User: The target is a HEPN domain-containing protein: MDNPYERLAHAIILQAVKDYRKACKRLKCNPQSEAAHRYFISCQKFFLSEWFKEITDTDGEHLLKKLNEEVGRIDS

The starting design is a 70-residue minibinder: SRLLRLIREILESVAREHPGEVTAESKRAAAEQLARLFRERGFPVSVPILEGLIEESLEAVLAAVRRRAQ

Predicted starting complex, target first:
């Protein structure tokens, strides 16, 4: 991670992780929110996209699995 | 990597149009273009968030552009 473009791309991925956590929290508080659900789906699609694979070596499915486990534990 | 190339092209274009130090104007211009890029690919990151993330990267790109111009 030695160039500024990769550093920025990785910062954007970290922001996507934060946004996914927020969407999951909003859905637990209001499961009927269509806007939170759409954003939740959009973040999932991003993590599973070919674009995500071009930014990082991290496996998007594995990342989603860990995030889903985390939010399940946190928002009981 | 098409996404990394597109990000690079946006930052380098902004650096050429704003060749001095990083300013609020250059950060906003780059953040708006990046937000559009990601929204088109399904990830709606906001402009204010991108402005907060972009300064270090834009400073590095400006330095690299200056070195190539010398």
């Amino acid at each position: 991670m030695d160039n500024p473009y990769e550093r920025l791309a990785h910062a954007i991925i970290l922001q996507a992780v934060k946004d996914y956590r927020k969407a999951c929290k909003r859905l637990k508080c209001n499961p009927q929110s269509e806007a939170a659900h759409r954003y939740f789906i959009s973040c999932q699609k991003f993590f599973l996209s070919e674009w995500f694979k071009e930014i990082t070596d991290t496996d998007g499915e594995h990342l989603l699995k860990k995030l889903n486990e985390e939010v399940g534990r946190i928002d009981s | 990597s098409r996404l990394l190339r597109l990000i690079r092209e946006i930052l380098e274009s902004v650096a050429r149009e704003h060749p001095g130090e990083v300013t609020a104007e250059s950060k906003r211009a780059a953040a708006e273009q990046l937000a559009r890029l990601f929204r088109e690919r399904g990830f709606p990151v906001s402009v204010p968030i991108l402005e907060g993330l972009i300064e270090e990267s834009l400073e590095a790109v400006l330095a690299a552009v200056r070195r190539r111009a010398q």

How does it sit on the target?

Model: It lies against a helical surface. Binder helix 1 touches target Y5, W51 and I55, while F38 in helix 2 and F43 in the following loop meet target I12 and F46. Helix 3 runs along the target from P4 to Q15. Every structure and outcome here reflects a computed view of the interface, not a lab measurement.

User: With that as the reference, how does F38I alter the interaction?

Model: The predicted interaction is diminished, so F38 stays. Its ring rests against target I12 and F46, which the smaller isoleucine may not reach as well. The mutant cannot be placed reliably, so its contacts are unknown.

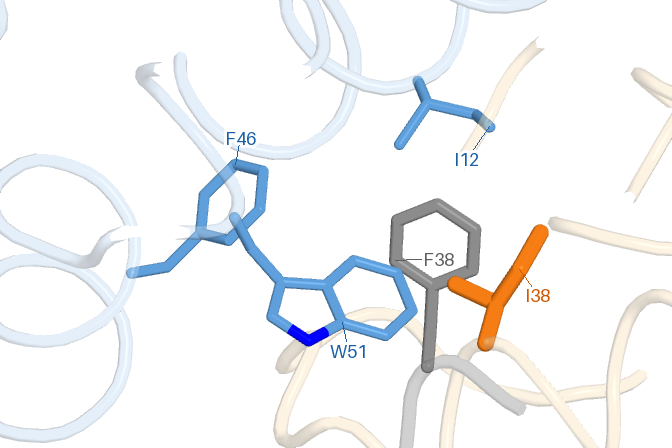
F38I beside target I12, F46 and W51, with the old side chain gray, the new one orange and target residues blue. These views use one predicted model apiece and draw its polar contacts as dashes; the text counts only contacts that most of the models share.

User: Would F43Y make a stronger or weaker candidate?

Model: Stronger, by prediction, and it becomes the reference. The ring keeps its contacts with target I12, A16, C43 and F46, and tyrosine adds hydrogen bonds to target D19 and the A16 backbone. Its hydroxyl probably suits the polar edge of this hydrophobic pocket.

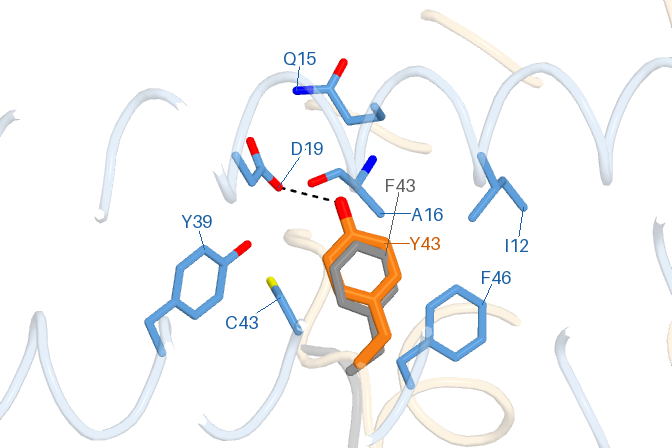
F43Y among target I12, A16, D19, C43 and F46.

User: What's the verdict on R41H?

Model: No real change in predicted binding, so R41 stays. Either side chain lies against target W51 from helix 2, suggesting that both offer an adequate flat surface.

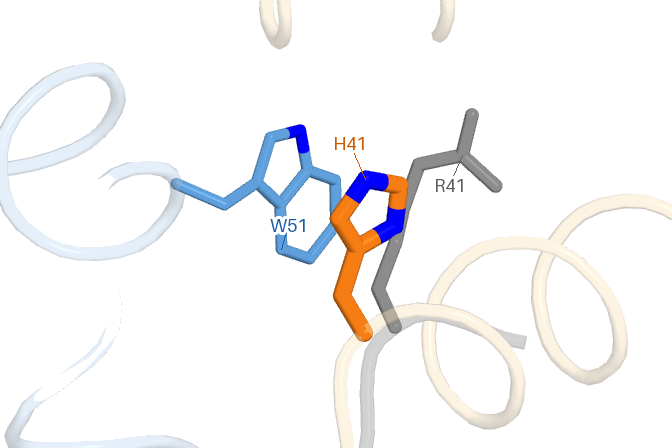
R41H beside target W51.

User: What follows from L11M?

Model: Nothing, as far as predicted binding goes. Methionine keeps helix 1's contact with target Y5 and also reaches target L8, without evident benefit. The reference keeps L11.

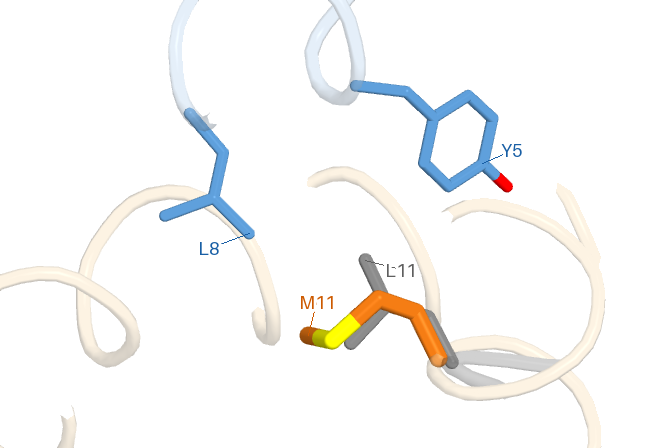
L11M with target Y5 and L8.

User: How does A60I affect the interaction?

Model: The modelled interaction is essentially unaltered, and A60 remains. Both residues touch target P4 from helix 3, so the extra bulk finds no new partner.

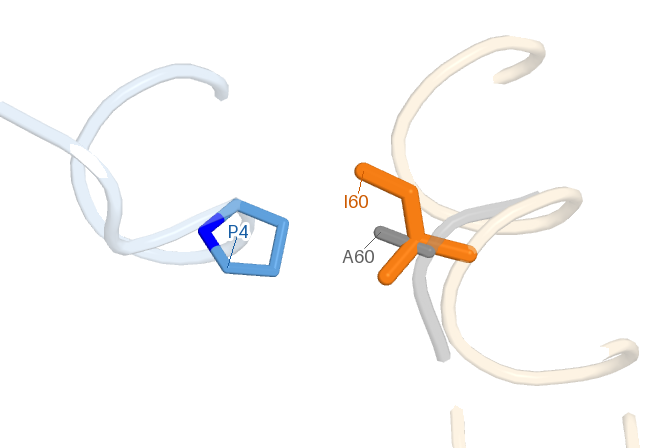
A60I next to target P4.

User: Is the I49N design stronger or weaker?

Model: Neither; it is predicted to be equivalent, and I49 stays. Asparagine meets target Q15 as isoleucine does, while binder S1 gains contact with target E54. This helix 3 site apparently need not be hydrophobic.

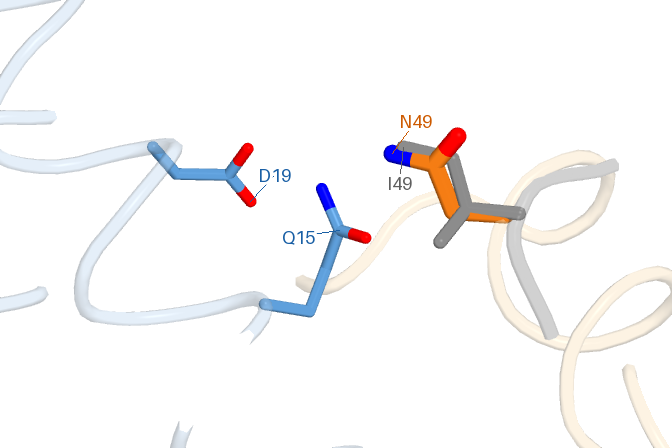
I49N near target Q15 and D19.

User: What's the binding verdict on R8E?

Model: Indifferent in the predictions, so R8 remains. Both residues lean on target Y5 from helix 1, a contact that seems insensitive to charge.

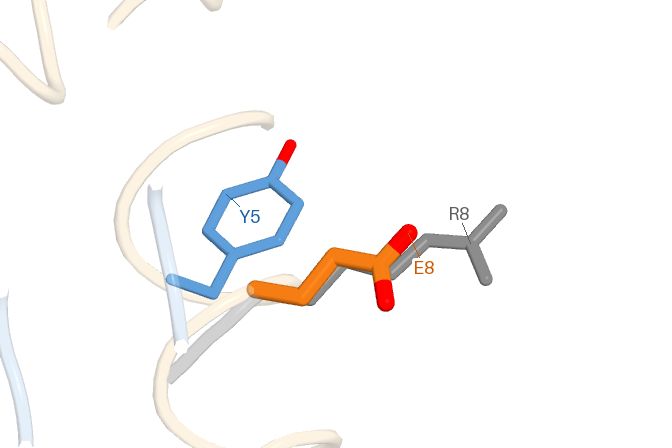
R8E beside target Y5.

User: Briefly, what is the consequence of I7Y?

Model: A large predicted decline, so I7 is kept. Isoleucine in helix 1 sits against target Y5. A bulky ring may crowd that junction, but the mutant has no trustworthy pose to confirm this.

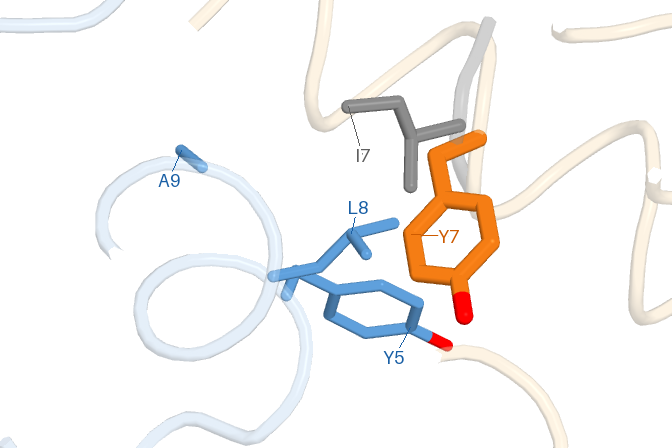
I7Y with target Y5, L8 and A9.

User: What does I54V do to the interaction?

Model: The computed interaction is enhanced, making this design the reference. Binder I54 only grazes target L8, whereas valine settles against it. The shorter side chain may let helix 3 seat more snugly.

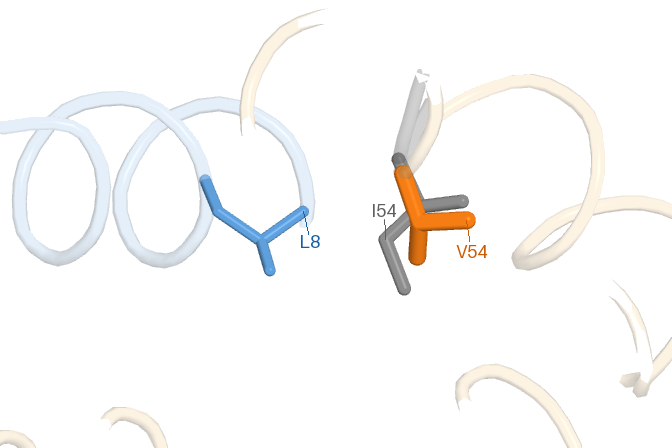
I54V next to target L8.

User: Would L3G be a stronger or weaker candidate?

Model: Stronger, the predictions suggest, and it joins the reference. Leucine's packing against target W51 and I55 disappears, while glycine retains a backbone hydrogen bond with target E54. Binder L6, L37 and F38 now reach target W51, so removing the side chain may let helices 1 and 2 close around that ring. This apparently outweighs losing the hydrogen bonds from binder R2 and E12 to target E54 and Y5, and binder P44's contact with target S42.

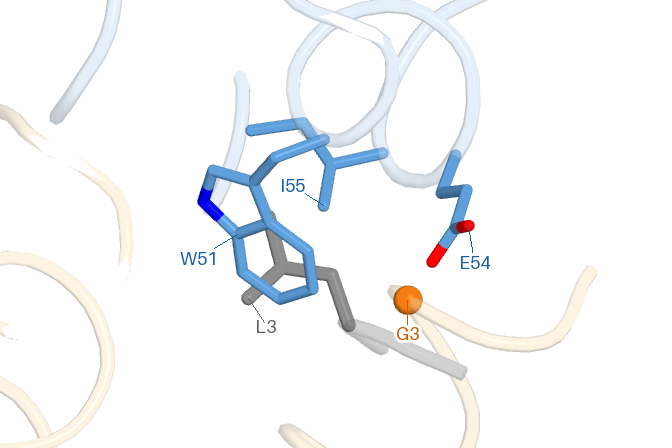
L3G with target W51, E54 and I55.

User: And the verdict on L50Y?

Model: Very unfavorable: much weaker predicted binding, so L50 stays. Tyrosine still touches target I12 from helix 3, but binder Y43 loses that residue and binder V54 loses target L8. The ring probably pushes its neighbors off the surface.

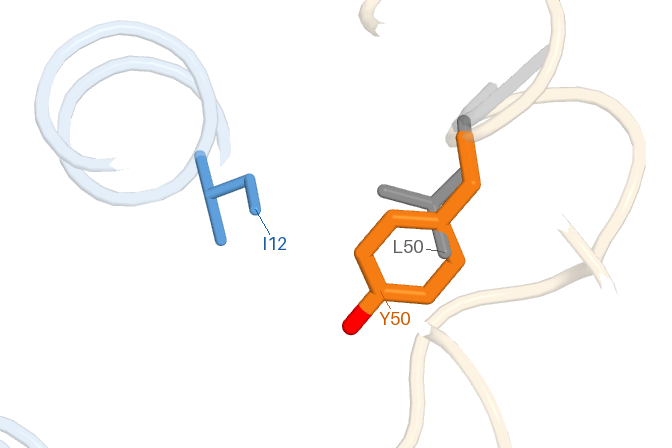
L50Y beside target I12.

User: How would you sum up V61A?

Model: A predicted improvement, carried into the reference. Valine's packing against target Y5 gives way to a hydrogen bond from the alanine backbone. Binder E56 gains contact with target P4 and binder S57 with target Y5, although binder L4 loses that tyrosine. Less bulk plausibly brings this end of helix 3 closer.

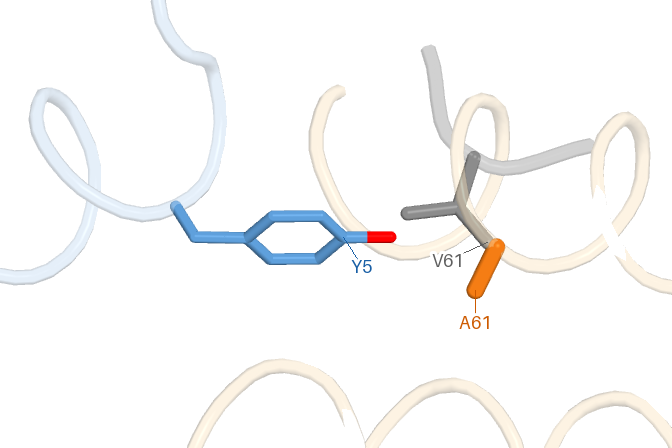
V61A next to target Y5.

User: How does S57W alter the interaction?

Model: The predicted interaction is greatly diminished, and S57 remains. Tryptophan keeps serine's hydrogen bond to the target P4 backbone and its contacts with target Y5 and L8, adding packing against target P4 and R7. However, binder V54 loses target L8, and binder E56 and A60 lose target P4. One large residue seems to prop helix 3 away.

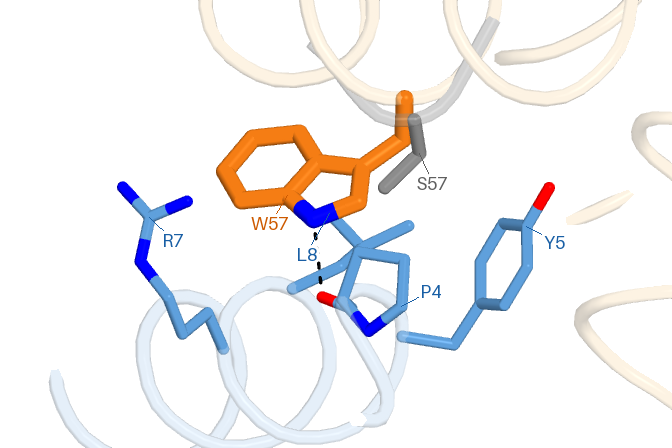
S57W among target P4, Y5, R7 and L8.

User: Is R8Q stronger or weaker?

Model: Neither, by prediction, so the reference keeps R8. Glutamine touches target Y5 just as arginine does. Positive, negative and neutral side chains thus all appear acceptable here.

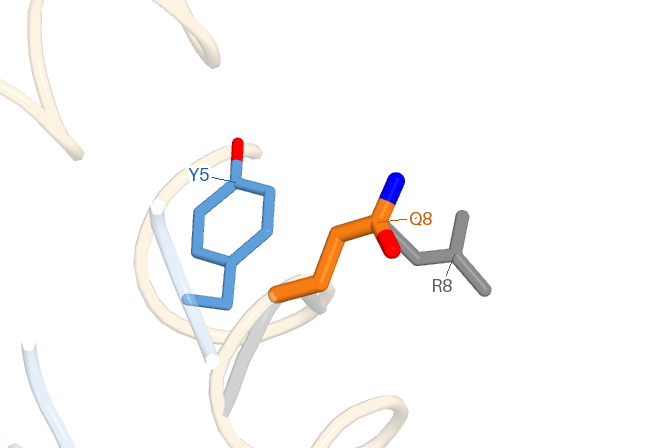
R8Q beside target Y5.

User: What's the verdict on G3L?

Model: Strongly unfavorable, with far weaker binding expected, so G3 stays. Leucine regains target W51 and I55, and binder R2 and P44 recover their earlier contacts, but binder L37 and F38 lose target W51 and binder L4 loses target I55. This supports the idea that leucine obstructs a better packing arrangement.

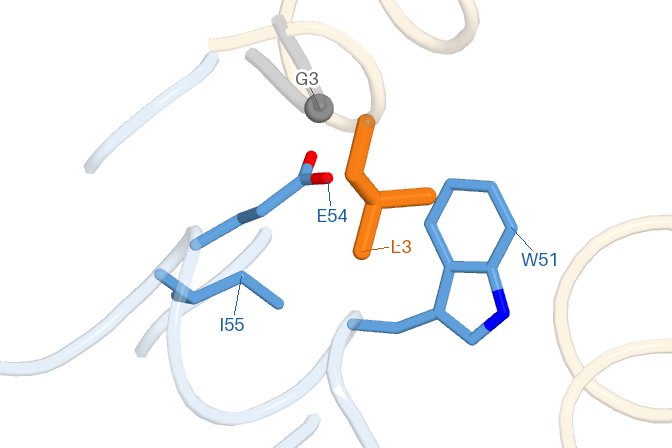
G3L with target W51, E54 and I55.

User: In short, what effect does G42Q have?

Model: None of note is predicted, and G42 remains. This loop glycine scarcely meets target S42, while glutamine reaches target K45 and F46. The contacts don't explain why that brings no gain.

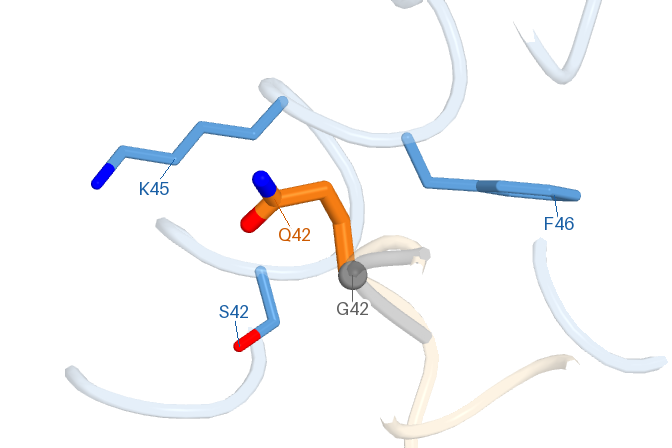
G42Q near target S42, K45 and F46.

User: How does the L37R mutation change the interaction?

Model: The modelled interaction is diminished, so L37 is kept. Leucine in helix 2 rests against target W51, whereas arginine finds no lasting partner on the target. A flexible, charged side chain is probably a poor replacement for that hydrophobic contact.

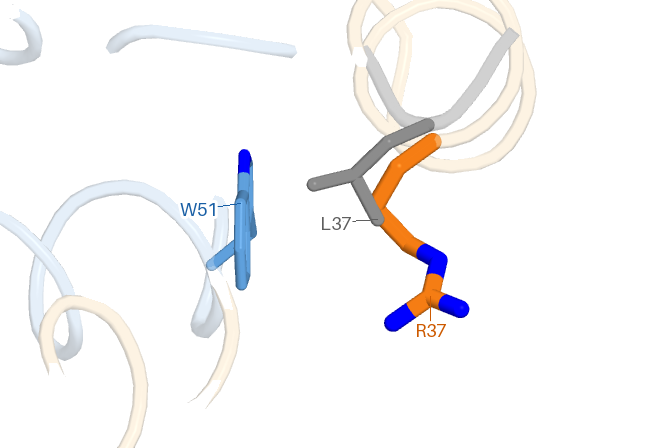
L37R beside target W51.

User: Would L53S give a stronger or weaker candidate?

Model: Weaker, according to the prediction, so L53 stays. Serine trades packing against target A11 and I12 for a hydrogen bond to target Q15. Other contacts shift too: binder V54 moves from target L8 to A11, and binder L58 and A61 gain packing while binder I7 and E56 lose some. The polar bond seemingly cannot make up for the lost hydrophobic support of helix 3.

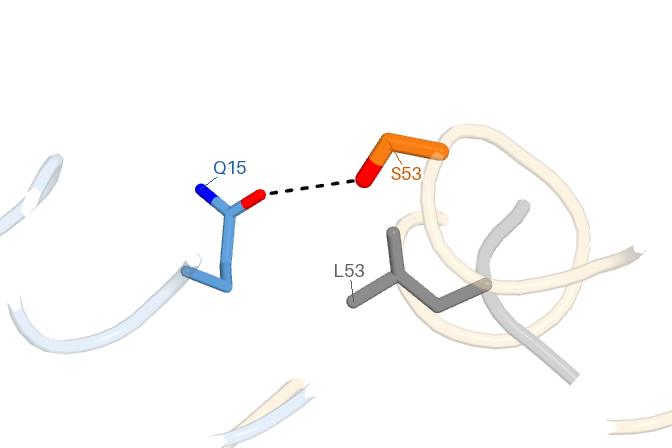
L53S near target Q15, with the old binder laid onto the new pose.

User: Which design is best overall?

Model: The one carrying F43Y, I54V, L3G and V61A, which is predicted to bind far better than the start and has a confidently modelled interface.

Its sequence is: SRGLRLIREILESVAREHPGEVTAESKRAAAEQLARLFRERGYPVSVPILEGLVEESLEAALAAVRRRAQ

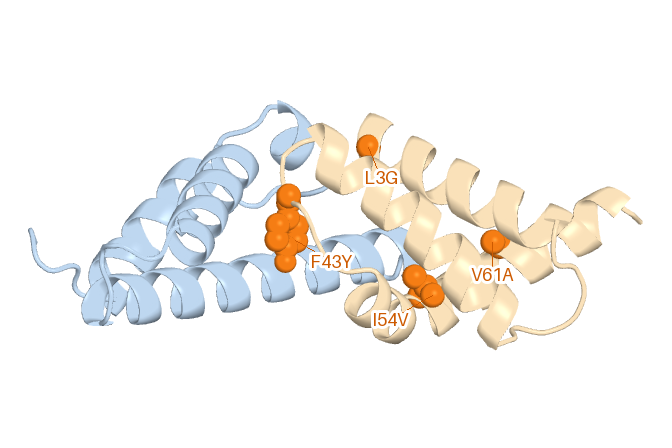
The final complex, with the target pale blue, the binder pale orange and side chains that differ from the start as orange spheres.

User: What does this target want from a binder?

Model: The predictions favor a hydrophobic center, with binder F38, L50 and L53 around target I12, and binder L37 and F38 against target W51. At binder position 43 they favor tyrosine, which fills the pocket while hydrogen bonding to target D19.

They also favor modest side chains where the helices appear to approach closely: binder G3, V54, S57 and A61, with isoleucine rather than tyrosine at 7. Binder positions 8, 11, 41, 42, 49 and 60 tolerate the mutations tried, without gain.

They disfavor large rings at binder positions 7, 50 and 57, leucine at 3, isoleucine at 38, and charged or polar replacements for the leucines at 37 and 53. A side chain's own extra contacts appear to be a poor trade when they cost its neighbors theirs.